Target, a peptide chain release factor domain-containing protein from Bacillales: MKTMLDRLKSIEERYEKLNEYLSDPEVVNDPTKLREYSKEQSDIQETVEVYRQYRAAYDQLNDAKAMLEEKLDAEMRDMVKEEISELTEETERLEDELKILLIPKDPNDNKNVIVEVRGAAGGEEAALFCRKPLPHVQSLC

Starting binder, a nanobody: QVQLQESGGGLVQPGGSLRLSCAASGTLADLHYLGWYRQAPGKERELVASITSRGRTLYAESVEGRFTISRDNVKNTLYLQMNSLKPEDTAMYYCRDYRTKSWGQGTQVTVSS

The site is a mostly helical stretch of the target from Asp59 to Glu90, where many acidic side chains lie among nonpolar ones such as Met67, Met76 and Met79. The nanobody meets it with its three binding loops, CDR1, CDR2 and CDR3. Residues are numbered sequentially along each chain, not by an antibody scheme.

All structures and binding effects here are computed, and none is measured. Each candidate makes replacements in the current lead, initially the starting binder, and is compared with it.

## Candidate 1

Problem: Binder Arg54 in CDR2 lies against target Glu83 and Leu87 and forms salt bridges with Glu86 and Glu90. Arg99 in CDR3 pairs with target Asp63. What follows from changing arginine 54 to lysine and arginine 99 to proline?

Solution: Computed binding goes up, and this becomes the current lead. Lys54 keeps all but the Glu86 bridge, while Pro99 touches Asp63 without a charge pair. Losing bridges does not explain a gain; proline may stiffen the loop favorably, but the two effects are not separated.

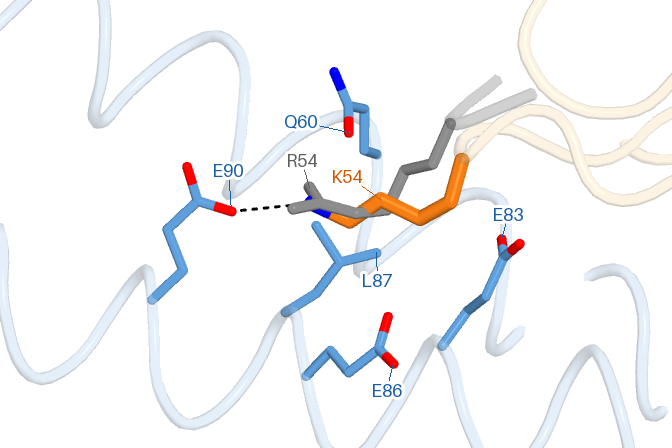
Arginine 54 to lysine, with the old side chain gray, the new one orange, and target residues including Glu83, Glu86, Leu87 and Glu90 blue. Dashes in these pictures mark polar contacts in a single prediction; the text goes by what most predictions agree on, which may be fewer bonds.

## Candidate 2

Problem: Binder His32 in CDR1 touches target Asp59 and Gln60 and hydrogen-bonds to Asp63. Thr52 in CDR2 hydrogen-bonds to target Glu83. How do histidine 32 to lysine and threonine 52 to serine fare?

Solution: The pair is expected to hurt, and no reliable bound structure emerges. Lysine may not reproduce the ring's fit, or serine may hold its hydroxyl less steadily.

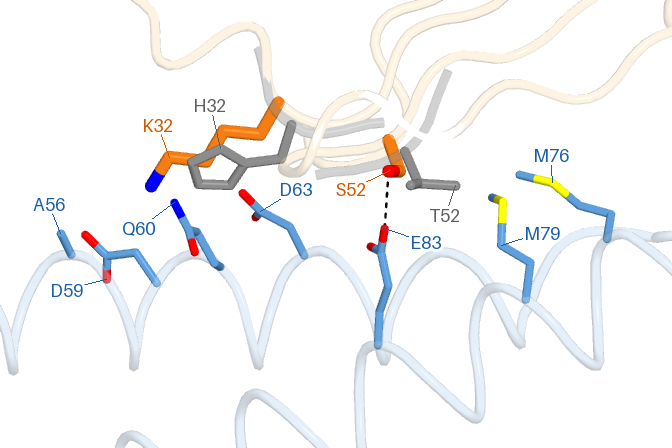
Histidine 32 to lysine and threonine 52 to serine, near target Asp59, Gln60, Asp63 and Glu83.

## Candidate 3

Problem: Binder Pro99 rests against target Asp63. What does proline 99 to aspartate do?

Solution: It is predicted to be strongly deleterious, leaving the binder's placement uncertain. Aspartate probably both relaxes the loop and repels Asp63.

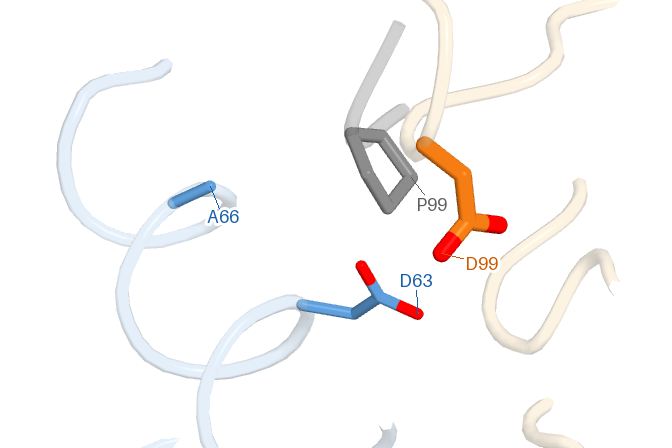
Proline 99 to aspartate, beside target Asp63 and Ala66.

## Candidate 4

Problem: Binder His32 hydrogen-bonds to target Asp63, and Lys54 pairs with target Glu90. What happens with histidine 32 to glutamine and lysine 54 to arginine?

Solution: This is expected to be a weaker binder, with no dependable model of the complex. Arg54 was compatible with a bound structure at the start, so suspicion falls on losing the histidine ring, though neither change is isolated.

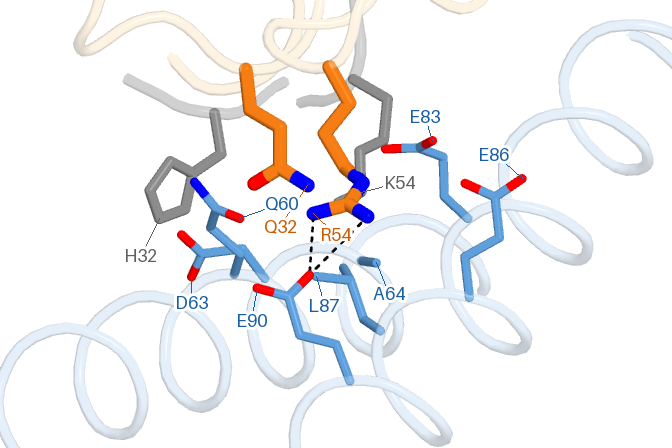
Lysine 54 to arginine and histidine 32 to glutamine, with target Gln60, Asp63, Glu83, Glu86 and Glu90.

## Candidate 5

Problem: In CDR3, binder Tyr98 leans on target Met67, and Thr100 has no consistent partner. What comes of tyrosine 98 to arginine and threonine 100 to arginine?

Solution: The pair is predicted to be beneficial and is carried forward. Arg98 still meets Met67, Arg100 forms a salt bridge with Asp63, and Pro99 now reaches Met67, although binder Arg56 loses its packing against target Glu82. Added positive charge plausibly suits this acidic surface, but neither arginine can take sole credit.

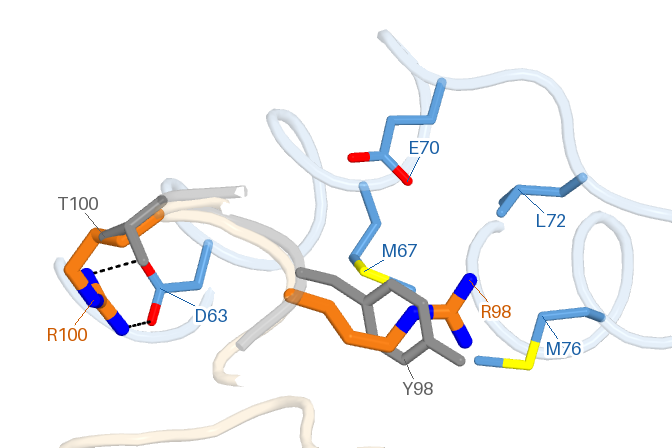
Tyrosine 98 to arginine and threonine 100 to arginine, with target Asp63, Met67 and Glu70.

## Candidate 6

Problem: Binder Tyr33 in CDR1 contacts target Asp63, Ala64 and Met67, and both touches and hydrogen-bonds to Glu83. Pro99 contacts Asp63 and Met67. What is the effect of tyrosine 33 to aspartate with proline 99 to valine?

Solution: Computed binding falls sharply, and the complex cannot be modelled with confidence. Aspartate removes a broad ring and puts negative charge between two target acids, a likely cause, though valine may contribute.

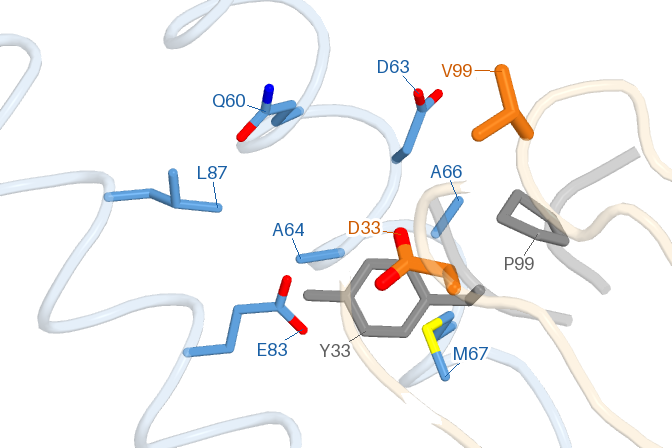
Tyrosine 33 to aspartate and proline 99 to valine, among target Asp63, Ala64, Met67 and Glu83.

## Candidate 7

Problem: In CDR2, binder Thr57 grazes target Met79, while Leu58 sits against target Glu75 and Met76. Do threonine 57 to isoleucine and leucine 58 to histidine change binding?

Solution: They are expected to hurt greatly. Ile57 has no lasting contact, His58 only brushes target Asp73 and Met76, and binder His32 loses its hold on Asp59 and Asp63. A polar ring may be a poor substitute for leucine against methionine.

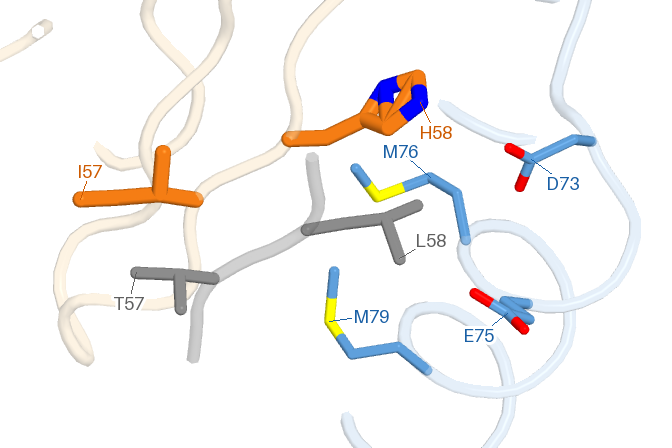
Leucine 58 to histidine and threonine 57 to isoleucine, near target Asp73, Glu75, Met76 and Met79.

## Candidate 8

Problem: Binder Tyr33 spans target Asp63, Ala64, Met67 and Glu83. How does tyrosine 33 to isoleucine compare?

Solution: A much weaker binder is expected, and no trustworthy pose is found. Being hydrophobic is apparently not enough: isoleucine lacks the ring's reach and the hydroxyl that bonds to Glu83.

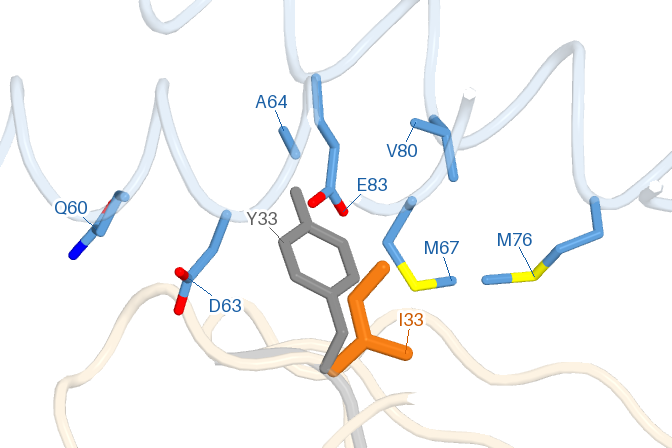
Tyrosine 33 to isoleucine, laid onto the current lead's pose, with target Asp63, Ala64, Met67 and Glu83.

## Candidate 9

Problem: Binder Tyr33 touches target Asp63, Ala64, Met67 and Glu83, and Arg100 pairs with Asp63. What about tyrosine 33 to proline and arginine 100 to tryptophan?

Solution: Computed binding drops steeply, with no settled structure. Losing tyrosine could be enough, judging by candidate 8, so the cost of removing the Arg100 charge is unknown.

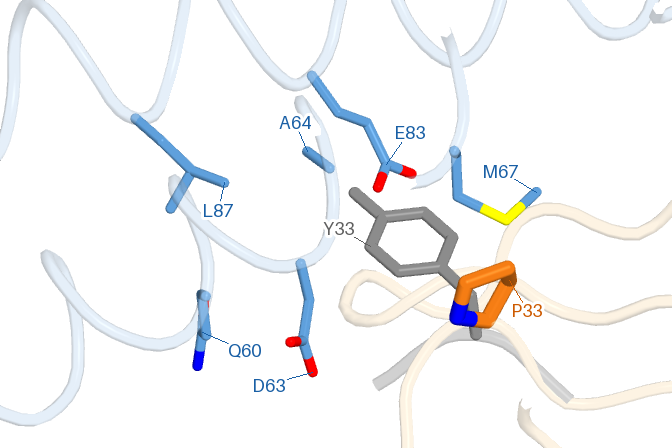
Tyrosine 33 to proline, laid onto the current lead's pose, with target Asp63, Ala64, Met67 and Glu83.

## Candidate 10

Problem: Binder Ser53 in CDR2 makes only glancing contact with target Gln60. What does serine 53 to threonine do?

Solution: It is expected to help, and Thr53 joins the current lead. Threonine nestles against Gln60 and hydrogen-bonds to it, perhaps because the extra methyl adds surface and orients the hydroxyl. Binder Arg56 regains its packing with target Glu82, while Tyr33 keeps only its hydrogen bond to Glu83.

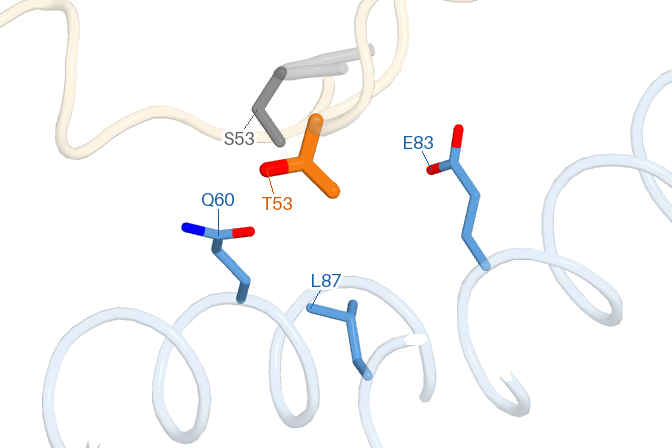
Serine 53 to threonine, with target Gln60, Glu83 and Leu87.

## Candidate 11

Problem: Binder Thr57 skims target Met79. What happens with threonine 57 to isoleucine alone?

Solution: The replacement is predicted to be neutral and is not kept. Isoleucine makes the same marginal contact, which suggests that His58 caused the loss in candidate 7.

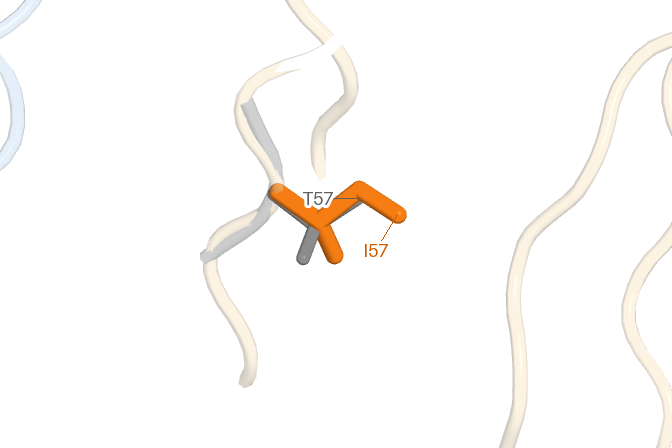
Threonine 57 to isoleucine, with no target residue close enough to draw.

## Candidate 12

Problem: Binder Pro99 touches target Asp63 and Met67, while Lys101 has no regular partner. How do proline 99 to valine and lysine 101 to proline fare?

Solution: Computed binding goes down. Val99 keeps both contacts and Pro101 makes none, but binder Arg96 loses its salt bridge with target Glu70. Moving the proline may reshape CDR3, and losing lysine's charge could also matter.

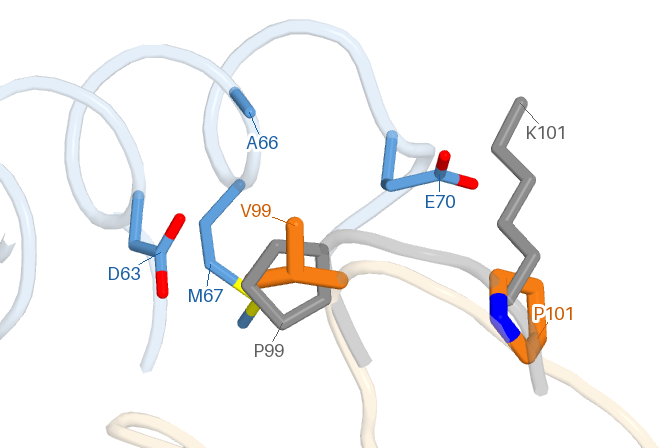
Proline 99 to valine and lysine 101 to proline, near target Asp63, Met67 and Glu70.

## Candidate 13

Problem: Binder Pro99 lies against target Asp63 and Met67. What is the result of proline 99 to serine?

Solution: It is expected to hurt badly, and the binder finds no convincing placement. Serine is uncharged, so repulsion need not be the whole story in candidate 3; proline's rigidity and nonpolar ring probably matter.

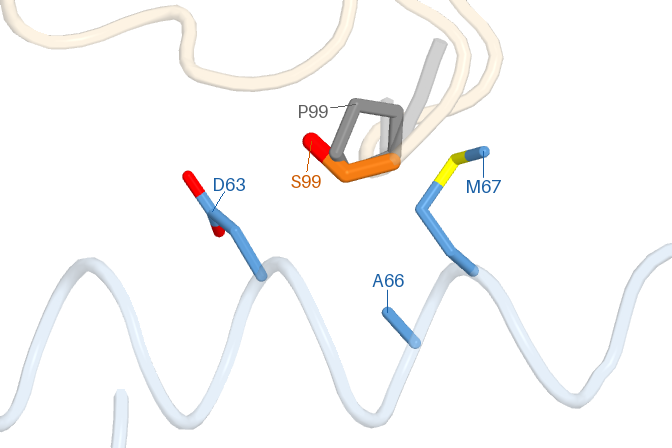
Proline 99 to serine, beside target Asp63, Ala66 and Met67.

## Candidate 14

Problem: Binder Leu58 contacts target Glu75 and Met76, and Pro99 contacts Asp63 and Met67. What follows from leucine 58 to isoleucine and proline 99 to arginine?

Solution: The combination is predicted to be highly deleterious and yields no credible complex. Isoleucine branches nearer the backbone and may fit Met76 poorly, while arginine gives up proline's constraint. Either could be responsible.

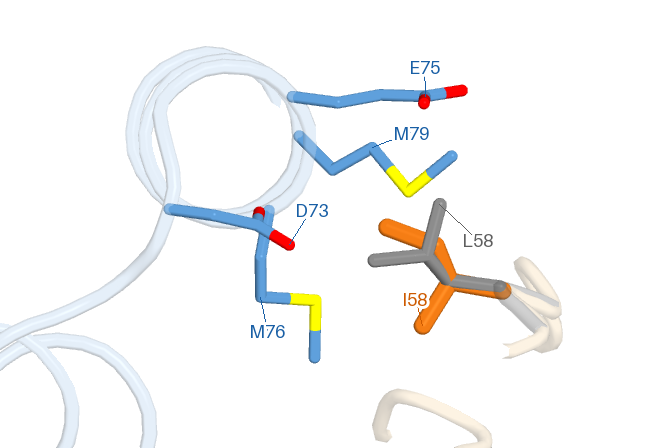
Leucine 58 to isoleucine, laid onto the current lead's pose, with target Glu75, Met76 and Met79.

## Candidate 15

Problem: Binder Asp30 in CDR1 just brushes target Asp63. Arg56 in CDR2 lies along target Met79 and forms salt bridges with Glu82, Glu83 and Glu86. What do aspartate 30 to asparagine and arginine 56 to isoleucine do?

Solution: A weaker binder is expected. Asn30 remains peripheral, Ile56 keeps only Met79, and binder Thr52 and Thr53 lose their hydrogen bonds. New bridges from binder Lys54 to target Glu86 and from Lys101 to target Glu69 apparently cannot offset the loss of arginine among three glutamates.

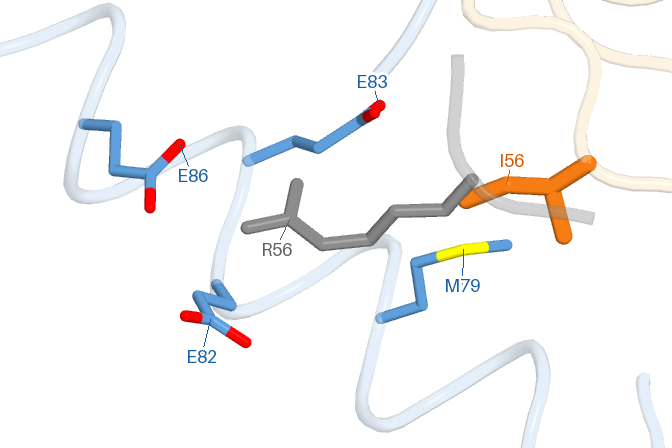
Arginine 56 to isoleucine, with target Met79, Glu82, Glu83 and Glu86.

## Candidate 16

Problem: Binder Thr57 lightly touches target Met79. How does threonine 57 to valine fare?

Solution: Computed binding is essentially unchanged, and the current lead stays. Valine is equally marginal, so this side chain seems to contribute little.

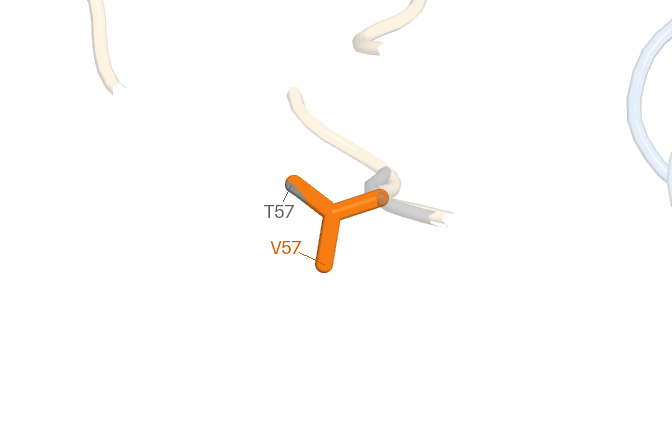
Threonine 57 to valine, with no target residue near enough to show.

## Candidate 17

Problem: Binder Ser50 in CDR2 makes faint contact with target Met76. What happens with serine 50 to arginine?

Solution: Computed binding goes far down, and no pose is reliable. A bulky, charged side chain probably cannot fit beside Met76, however acidic the wider site is.

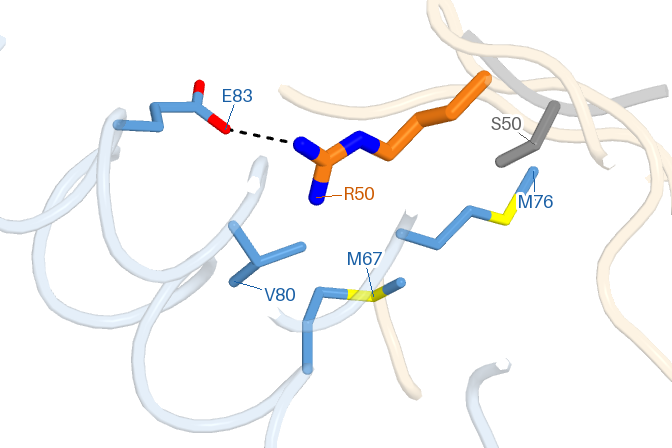
Serine 50 to arginine, with target Met67, Met76, Val80 and Glu83.

## Candidate 18

Problem: Binder Arg98 rests against target Met67. What does arginine 98 to histidine do?

Solution: It is predicted to be deleterious. His98 touches both Met67 and Met76, and binder Tyr33, Leu47 and Thr52 gain contacts, but Thr53 leaves target Gln60 and Lys54 leaves Glu83. The reduced positive charge or a shifted pose may outweigh the added packing.

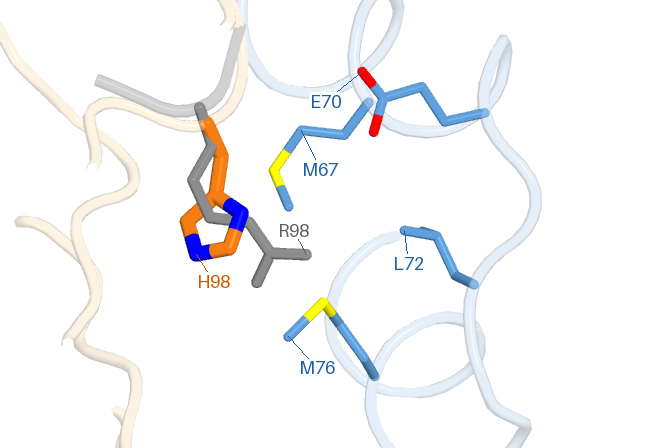
Arginine 98 to histidine, with target Met67, Glu70, Leu72 and Met76.

## The resulting design

Candidate 10 is the best overall, carrying Thr53, Lys54, Arg98, Pro99 and Arg100. It is predicted to bind far better than the starting nanobody, and its modelled interface is moderately confident.

Final sequence: QVQLQESGGGLVQPGGSLRLSCAASGTLADLHYLGWYRQAPGKERELVASITTKGRTLYAESVEGRFTISRDNVKNTLYLQMNSLKPEDTAMYYCRDRPRKSWGQGTQVTVSS

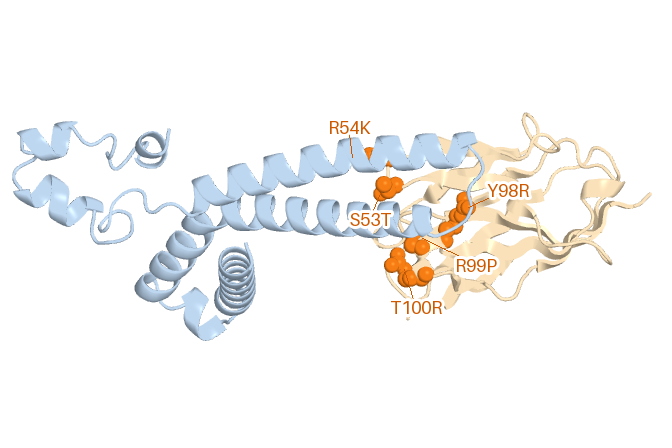
The whole final complex, with the target pale blue, the binder pale orange and side chains that differ from the start as orange spheres.

## What this target wants

The predictions favor positive side chains that can reach the target's acids: binder Arg56 at Glu82, Glu83 and Glu86, Lys54 at Glu90, Arg96 at Glu70 and Arg100 at Asp63. They also favor specific hydrogen bonds, from binder His32 to target Asp63, Tyr33 and Thr52 to Glu83, and Thr53 to Gln60.

Against the target's methionines, the preferred binder residues are Tyr33, Arg98 and a rigid Pro99 at Met67, Leu58 at Met76, and a small residue at position 50. Position 57 tolerates threonine, valine or isoleucine.

The predictions disfavor replacing Tyr33 or Pro99, placing acidic groups near target Asp63, and putting arginine at position 50. Designs that give up His32, Arg56 or Leu58 are also expected to be weaker, although those changes always come paired with another.